Designing a minibinder against an Aphanomyces astaci protein

The target is the U2A'/phosphoprotein 32 family A C-terminal domain-containing protein of Aphanomyces astaci.

Target sequence: MSSDDEDAGSDNGGDDKQSSLLKAFFSKYEVDVDDDDDEAVEEIDLSEKQLTKVPGELCVIPQLQESLRTLCLEKNQLKGLPDAIGLLHNLHELYLRENELESLPAALAKLTHLDSLYLEDNALSESGFPNEMHALARLKGLCLQRNKLTVASIPSKSLHPSRPVVI

Starting binder sequence: MSEEEILAIPPPLGEFLVISPEIIERLKNGEEIEVEDLPEEYKKSAYLAGNLEDGVAIILLPNGVLKAYKNVSPKEAVRILRELS

Predicted complex (target, then binder):
């Protein structure tokens, strides 16, 4: 539609451009969105999309920064997450199982609402956990099975100073 | 199986549970198992400590007891965790 209306006494011009970016993103990555077009998008499923990296557009679309609570990226080929992941500050659930993650970015700690983080079946080792992860104070679920961790290698600094409880 | 499972109890304390195959089987058989020496901070809410390959979620209950929930998807495990917290 006409860009000449961008003298923007109202916020409408900005919203139309952001809606177009969101629709282009959904089309480009073949995201199924079954909600009404007027509803805020709270969940995006990008599982099994053969992704080698998180789409950069995902993290910088302001509508998603405000609304996105659940992001599914399972069963891709991700080797890392971009620092921009921290811009999705309203995320509560992040599903990353069955990727090729070797490390997590310090910016993950910006997701202060995150309560569930699924990291099973990756390639994370002790060096892959930034110290900043101890700041995820709302985290109630953390799944790390089938990575490259051993009892001796678990990095206490990344999850607060602690030692394993063996049972 | 001789392989241990490493489960994580997230912040505030960042505890890790190393669970033997014997303990895993007891949990799968319906036994609730108290975690000894668990810091008191972890007895104030429920925590999802892990998902095993066969659809078993291991949840640390607010009383410091581990319990297995069988045949649960990851999203079902989150729902259970929220109901317990």
């Amino acid at each position: 539609m006409s860009s000449d209306d961008e003298d923007a006494g109202s916020d409408n011009g900005g919203d139309d451009k952001q809606s177009s970016l969101l629709k282009a993103f959904f089309s480009k990555y073949e995201v199924d969105v079954d909600d009404d077009d007027d509803e805020a998008v709270e969940e995006i499923d990008l599982s099994e999309k053969q992704l080698t990296k998180v789409p950069g557009e995902l993290c910088v679309i302001p509508q998603l920064q405000e609304s996105l609570r659940t992001l599914c990226l399972e069963k891709n080929q991700l080797k890392g997450l971009p620092d921009a992941i921290g811009l999705l500050h309203n995320l509560h659930e992040l599903y990353l199982r069955e990727n090729e993650l070797e490390s997590l970015p310090a910016a993950l700690a910006k997701l202060t609402h995150l309560d569930s983080l699924y990291l099973e079946d990756n390639a994370l080792s002790e060096s892959g956990f930034p110290n900043e992860m101890h700041a995820l104070a709302r985290l109630k679920g953390l799944c790390l099975q089938r990575n490259k961790l051993t009892v001796a290698s678990i990095p206490s600094k990344s999850l607060h100073p602690s030692r394993p409880v063996v049972i | 199986m001789s392989e241990e499972e490493i489960l994580a109890i997230p912040p505030p304390l960042g505890e890790f549970l190393v669970i033997s195959p014997e303990i895993i089987e007891r949990l799968k058989n319906g036994e609730e198992i108290e975690v000894e020496d668990l810091p008191e901070e972890y007895k104030k809410s429920a925590y999802l400590a892990g998902n095993l390959e066969d659809g078993v979620a291991i949840i640390l209950l607010p009383n410091g007891v581990l319990k297995a929930y069988k045949n649960v998807s990851p999203k079902e495990a989150v729902r259970i965790l929220r109901e317990l917290s």

All structures and binding outcomes here are computed predictions, not measurements.

1. The first variant carries A8M, L52V and L66N. The binder's Ala8 rests against the target's Leu142 and Leu144, while Leu52 and Leu66 only graze the target's Arg146 and Ile167. Adding these replacements should make binding much weaker than in the starting design. No reliable pose emerges, so the contacts cannot explain the loss.

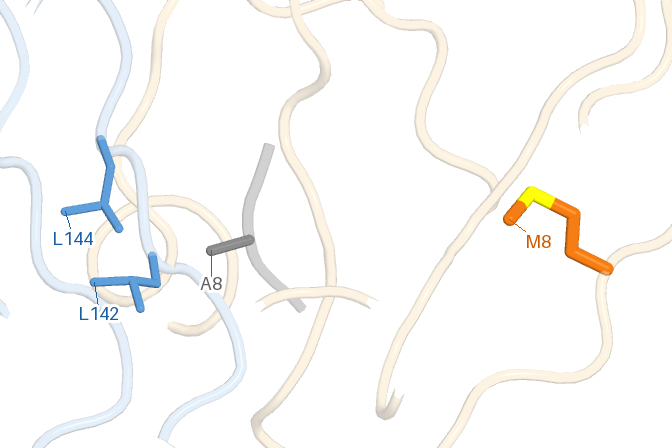
A8M near the target's Leu142 and Leu144, overlaid on the earlier pose, with the old side chain gray, the new one orange and target residues blue. Only one of the repeated predictions is pictured each time, with dashes for its possible hydrogen bonds; the discussion ignores those that don't recur across predictions.

2. Next come G14N and A49S. The binder's Gly14 brushes the target's Leu159 and His160, and Ala49 brushes its Leu142 and Gln145. The result is predicted to be a far looser binder than the starting design. Its placement is uncertain. Glycine allows backbone shapes that other residues resist, so the loop may depend on it, but A49S could equally be responsible.

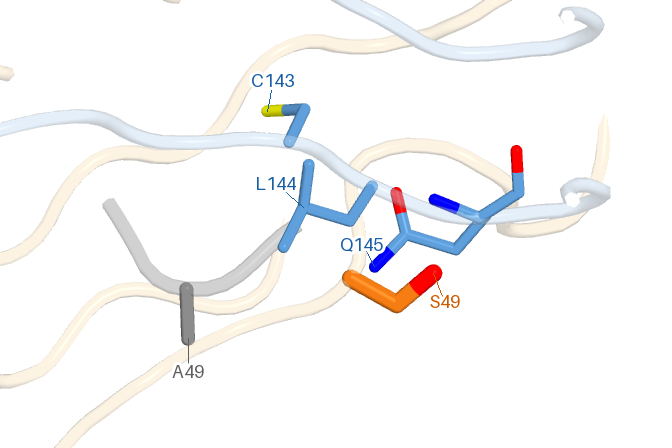
A49S near the target's Cys143, Leu144 and Gln145, overlaid on the earlier pose.

3. This variant combines E15F, F16Y and I19V. The binder's Glu15 lies lightly against the target's Ser162, Arg163 and Val165. Phe16 contacts the target's Ile154, Leu159 and Pro164 and pairs its backbone with Val165, and Ile19 contacts the target's Ile167. With these replacements, affinity will probably fall sharply. There is no dependable pose. A tyrosine hydroxyl may be costly among nonpolar neighbours, though its effect is not isolated.

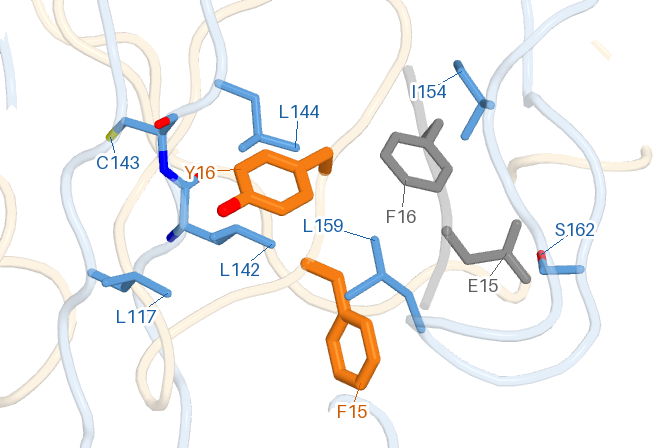
F16Y and E15F, overlaid on the earlier pose, with target residues including Leu142, Ile154, Leu159 and Ser162.

4. The replacements are S20N and R82E. The binder's Ser20 makes a backbone hydrogen bond with the target's Ile167, and Arg82 forms salt bridges with its Glu93 and Asp115. The pair should weaken binding greatly. The complex cannot be modelled with confidence, but a plausible cause is that Glu82 brings negative charge to an acidic patch.

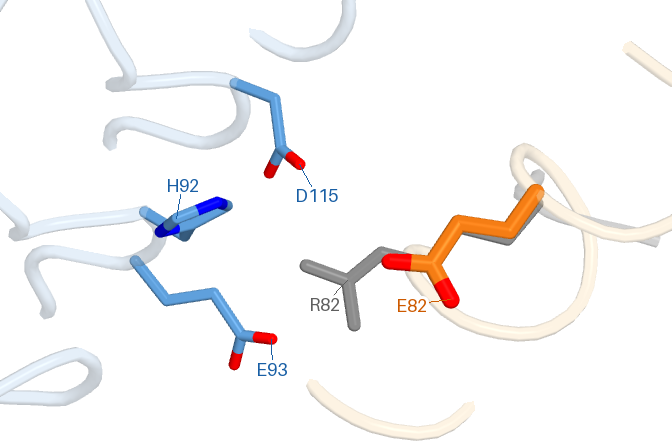
R82E near the target's His92, Glu93 and Asp115, overlaid on the earlier pose.

5. This variant has E4S, L7R and N51E. The binder's Glu4 grazes the target's Val151, while Leu7 lies against the target's Gln145 and Asn51 shares a backbone hydrogen bond with it. The variant is expected to bind more loosely than the starting design. No trustworthy pose results. Repulsion between the new Glu51 and the target's nearby Glu120 is one possibility.

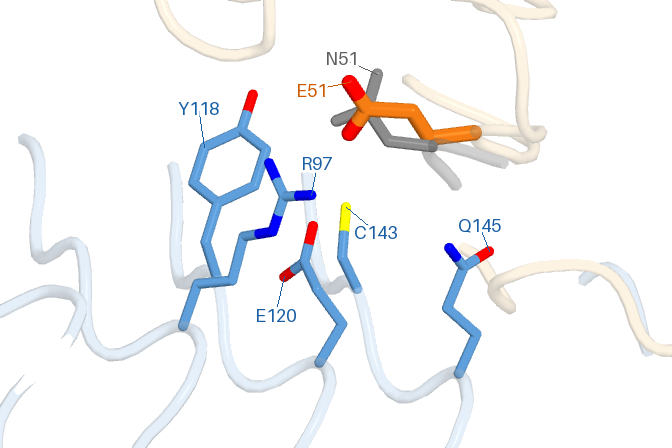
N51E with the target's Arg97, Tyr118, Glu120, Cys143 and Gln145.

6. V18Y and V78R are made together. The binder's Val18 sits against the target's Val151 and Val166 and pairs its backbone with Val165 and Ile167, while Val78 meets the target's Tyr118. Affinity will probably decrease. The pose is unresolved, but both new side chains are much larger than valine, and either might crowd its site.

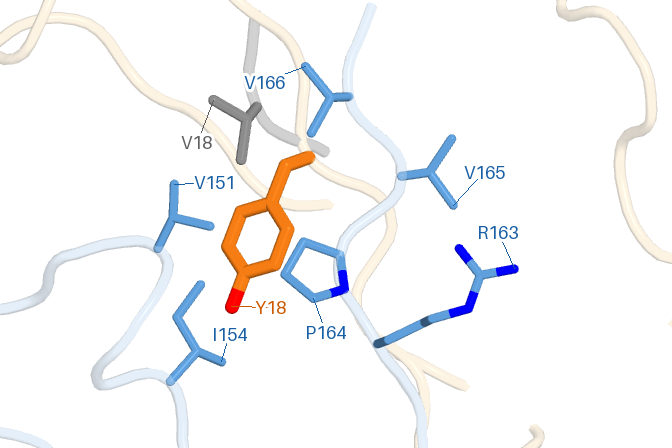
V18Y near the target's Val151, Ile154, Val165 and Val166, overlaid on the earlier pose.

7. The next variant carries L48V, A49V and P74S. The binder's Leu48 contacts the target's Tyr118, Gly141 and Cys143 and pairs its backbone with Lys140 and Leu142. Ala49 skims the target's Leu142 and Gln145. Pro74, in a helix, meets the target's Tyr95 and Tyr118, with a backbone hydrogen bond to the latter. Adding these replacements should make binding much tighter, and all three are carried forward. Val48 keeps the backbone pairing but sheds the side-chain packing, Val49 remains peripheral, and Ser74 still meets both tyrosines. The binder's Glu53 loses its salt bridge with the target's Arg146, but also its unfavorable closeness to Asp121. The contacts do not readily explain the gain. Valine favors strand conformations, so positions 48 and 49 may steady the pairing strand.

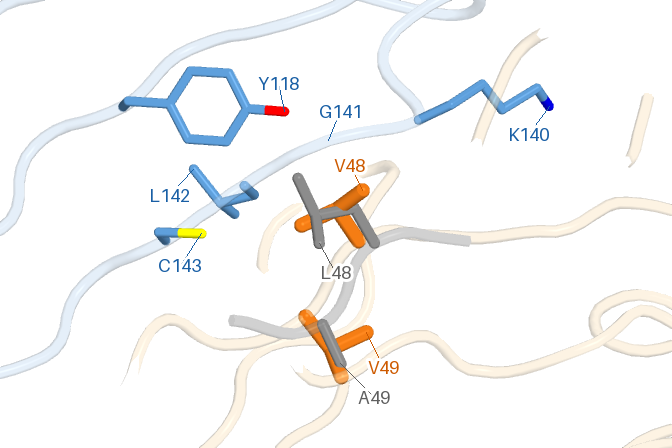
L48V and A49V with the target's Tyr118 and Lys140 through Cys143.

8. E5K, P11R and S45N are made on this new design. The binder's Glu5 just reaches the target's Gln145, and Pro11 and Ser45, both in loops, lie against its Leu139 and Lys140 respectively. The predicted result is a far looser binder than the best design so far. It has no reliable pose. Exchanging a rigid proline for a charged, flexible arginine may unsettle a loop that faces nonpolar target surface.

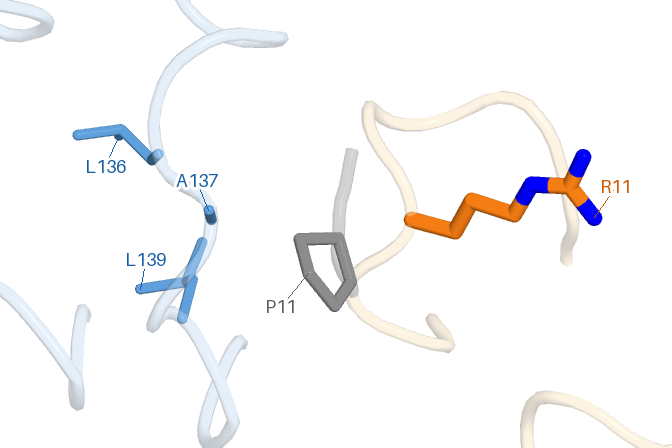
P11R with the target's Leu136, Ala137 and Leu139.

9. This variant combines I6S, L17K and L81V. The binder's Ile6 nestles against the target's Leu149, Thr150, Val151 and Ile154 and makes a backbone hydrogen bond to Gln145. Leu17 covers the target's Val165, and Leu81 its Lys140. Affinity will probably drop steeply. No confident placement is found. Each replacement shrinks a hydrophobic side chain or makes it polar, so lost packing is a reasonable guess.

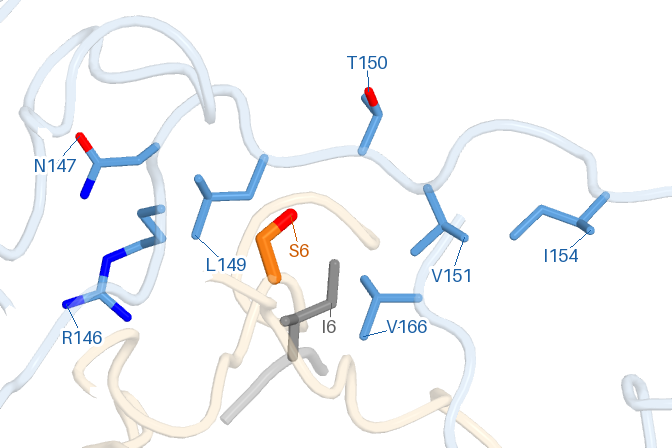
I6S with target residues including Leu149, Thr150, Val151 and Ile154.

10. The replacements are I6T, E15V, E36M and E53I. The binder's Ile6 occupies the same patch as before, Glu15 has no steady partner, and Glu36 and Glu53 graze the target's Val165 and Arg146. Together these should make binding much weaker. Thr6 keeps the bond to the target's Gln145 but packs only against Ile154. Val15 and Ile53 gain contact with the target's Val165 and Arg146, and Met36 makes none that persists. As with serine, the smaller, polar residue at position 6 may cover its patch too poorly.

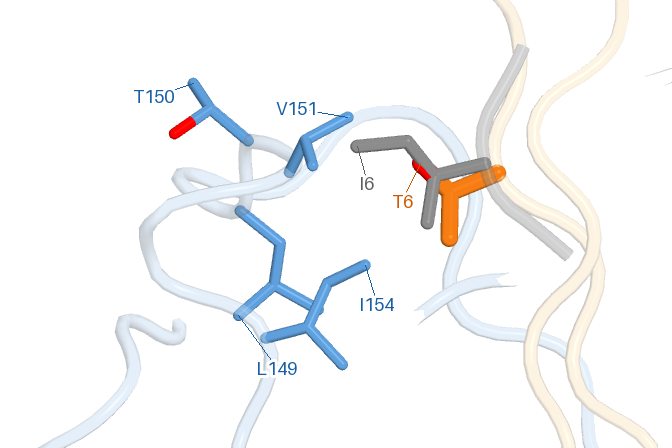
I6T with the target's Leu149, Thr150, Val151 and Ile154.

11. P39F is paired with S74K. The binder's Pro39 has no lasting target contact, and Ser74 lies against the target's Tyr95 and Tyr118. The variant is modelled as a much looser binder than the best design so far. Phe39 only brushes the target's Ser162 and Arg163. Lys74 gains a salt bridge with the target's Glu74, but leaves Tyr118 and approaches the like-charged Arg97. The binder's Ile6 also loses its hold on the target's Gln145 and Ile154. Repulsion and disturbed packing may outweigh the new bridge.

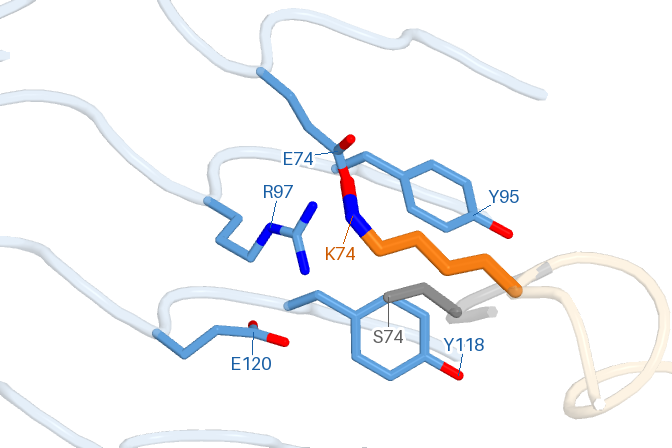
S74K with the target's Glu74, Tyr95, Arg97, Tyr118 and Glu120.

12. This variant has P12F and V78S. The binder's Pro12 grazes the target's His134, and Val78 presses against its Glu93 and Tyr118. Affinity will probably increase, and both replacements are carried forward. Phe12 likewise only grazes His134, while Ser78 hydrogen-bonds to the target's Ser116 and Tyr118. The binder's Ser74 gains a hydrogen bond to the target's Glu120 as it leaves Tyr95, and Arg82 loses its bridge to the target's Asp115. A small hydroxyl side chain seems to suit this polar face better than valine or the bulky arginine tried earlier, though Phe12 may also contribute.

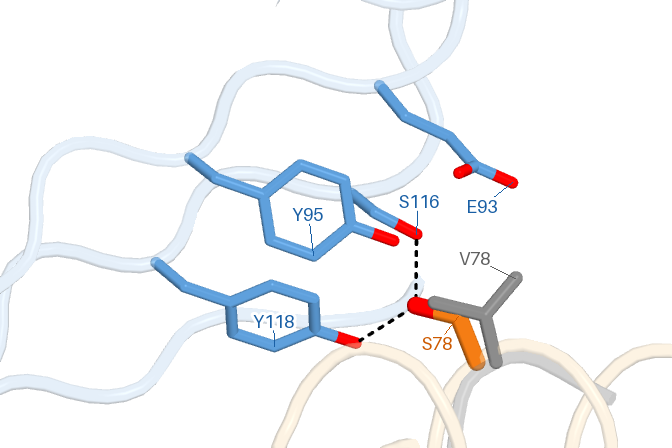
V78S with the target's Glu93, Tyr95, Ser116 and Tyr118.

13. Next are P10M and F16L. The binder's Pro10 lies along the target's Leu139 through Leu142, and Phe16 rests on its Ile154. These replacements should weaken binding greatly. Met10 makes no steady contact, whereas Leu16 meets the target's Ile154 and Pro164 and pairs its backbone with Val165. The binder's Glu53 regains its bridge to the target's Arg146, but Ile6 and Asn51 lose their backbone bonds to the target's Gln145. Losing the proline's close fit and rigidity is the likelier cause.

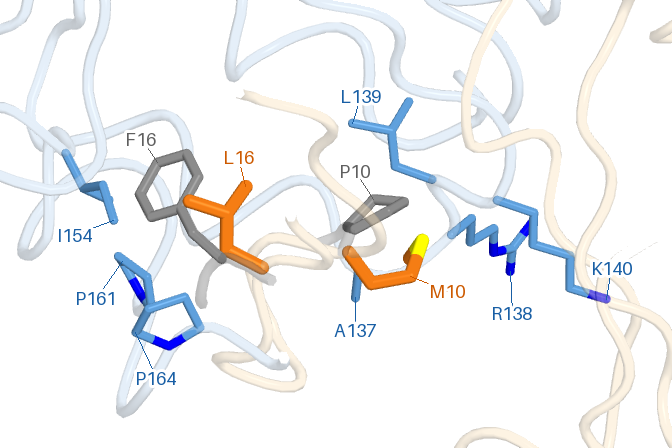
F16L and P10M with target residues including Leu139, Lys140, Ile154 and Pro164.

14. This variant carries A8Y, L13G, E15P and N51Y. The binder's Ala8 touches the target's Leu142, Leu13 lies against its Phe129, Met133 and Leu142, and Glu15 skims its His160. Asn51 meets the target's Glu120, with backbone hydrogen bonds to Gln145 and Arg146. The result is predicted to be a tighter binder than the best design so far, and all four are carried forward. Tyr8 reaches the target's Leu144 and Leu149, and Tyr51 keeps the backbone bonds while adding contact with the target's Arg97 and Cys143. Gly13 and Pro15 touch only lightly, but the binder's Phe12 now engages the target's Leu117, Leu136 and Leu159. Removing the leucine may let the loop turn that ring into the hydrophobic site, although no replacement is tested alone.

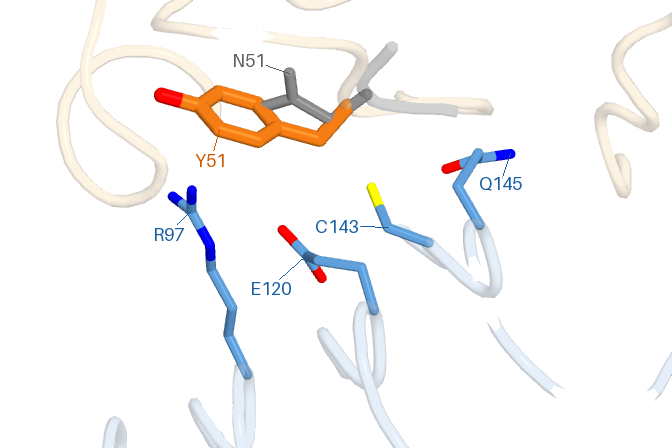
N51Y with the target's Arg97, Glu120, Cys143 and Gln145.

15. Y8V and V18R come next. The binder's Tyr8 lies on the target's Leu144 and Leu149, and Val18 contacts its Val151 and pairs with Val165 and Ile167. Affinity will probably decrease greatly. Val8 has no steady partner. Arg18 keeps the backbone pairing but moves from the target's Val151 to Pro164 and Val166, and the binder's Ile6 loses the target's Gln145, Thr150 and Val151. The hydrophobic cluster appears to come apart, perhaps because valine cannot reach the leucines and arginine, like tyrosine before it, is too large at position 18.

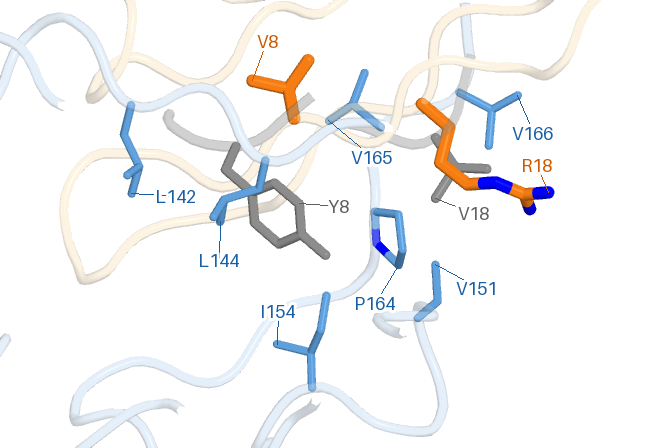
V18R and Y8V with target residues including Leu144, Val151, Pro164 and Val166.

16. The replacements are F16W and K75R. The binder's Phe16 contacts the target's Ile154 and Pro164 and pairs with Val165, while Lys75 forms a salt bridge with the target's Glu43 and leans on Tyr95. Adding them should leave binding about the same, and neither is kept. Trp16 retains only the Ile154 contact. Arg75 preserves the lysine's contacts and adds the target's Cys72, while the binder's Tyr51 loses the target's Arg97. Keeping a ring and a positive charge may allow small gains and losses to cancel.

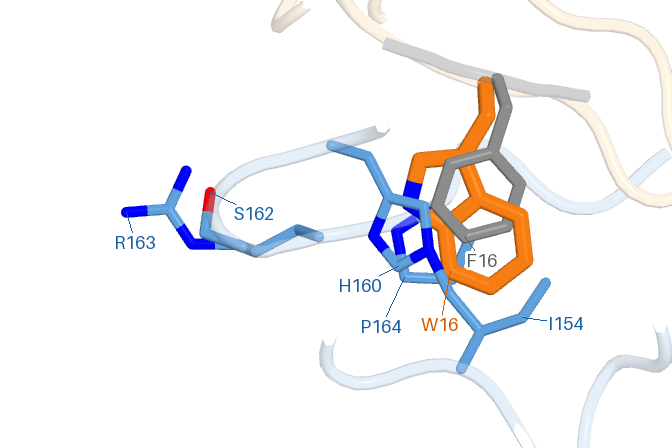
F16W with the target's Ile154, His160, Ser162, Arg163 and Pro164.

17. This variant combines S45Q, Y51T, L52E and L66M. The binder's Ser45 hydrogen-bonds to the target's Lys140, and Tyr51 covers its Arg97, Glu120 and Cys143, with backbone bonds to Gln145 and Arg146. Leu52 brushes those last two, and Leu66 the target's Ile167. The variant is expected to be a far looser binder than the best design so far. The pose shifts: Gln45 loses the hydrogen bond, Met66 has no steady contact, and Thr51 meets the target's Tyr118 and Glu120 but gives up the backbone bonds. Glu52 bonds to the target's Gln145 and Arg146, yet the binder's Ile6 leaves Gln145, Thr150 and Val151. The new polar contacts apparently cannot make up for the displaced strands.

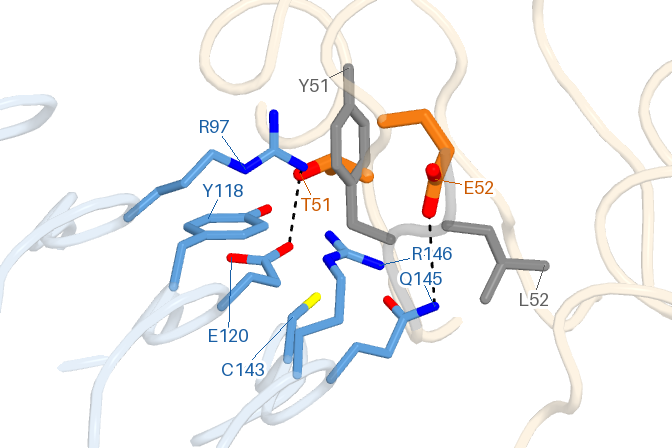
Y51T and L52E with the target's Arg97, Tyr118, Glu120, Cys143, Gln145 and Arg146.

The best design overall is variant 14, which carries A8Y, P12F, L13G, E15P, L48V, A49V, N51Y, P74S and V78S. It is predicted to bind far more tightly than the starting design, with a confidently modelled interface.

Final binder sequence: MSEEEILYIPPFGGPFLVISPEIIERLKNGEEIEVEDLPEEYKKSAYVVGYLEDGVAIILLPNGVLKAYKNVSSKEASRILRELS

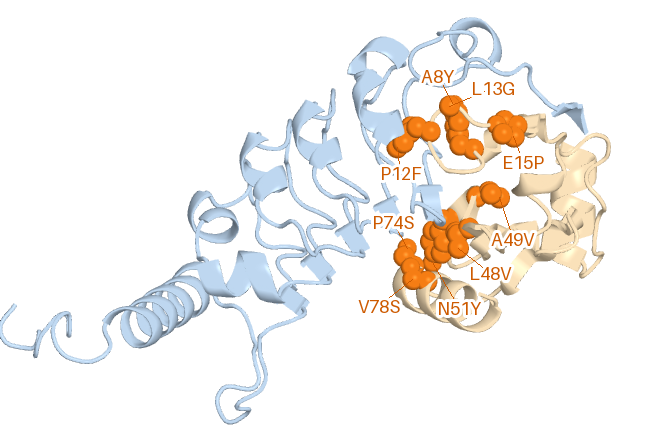
The whole final complex, with the target pale blue, the binder pale orange and side chains that differ from the start as orange spheres.

The predictions favor a binder that pairs its backbone with two stretches of this target: binder positions 16, 18 and 20 with the target's Val165 and Ile167, and position 48 with its Lys140 and Leu142. Backbone bonds from the binder's Ile6 and Tyr51 to the target's Gln145 recur as well, and the one from Ile6 is lost in several variants predicted to be weaker.

Around these strands, the predictions favor well-fitted hydrophobic side chains: Ile6 and a compact Val18 at the target's Val151, Tyr8 on its Leu144 and Leu149, Pro10 along its Leu139 through Leu142, and Phe16, or perhaps tryptophan, on its Ile154. The binder's Phe12, with glycine beside it, fills a site that includes the target's Leu117, Phe129, Met133 and Leu136. On the polar face, the favored binder residues are tyrosine at 51, small serines at 74 and 78 by the target's Tyr95 and Tyr118, and positive charges at 75 and 82 opposite its Glu43 and Glu93.

The predictions argue against small polar residues at binder position 6, bulk at 18 or 78, lysine at 74, glutamate at 51 or 82, replacing Pro10 or Pro11, and trading packing for a salt bridge. Every replacement was tested alongside others, so these single-position preferences remain inferences.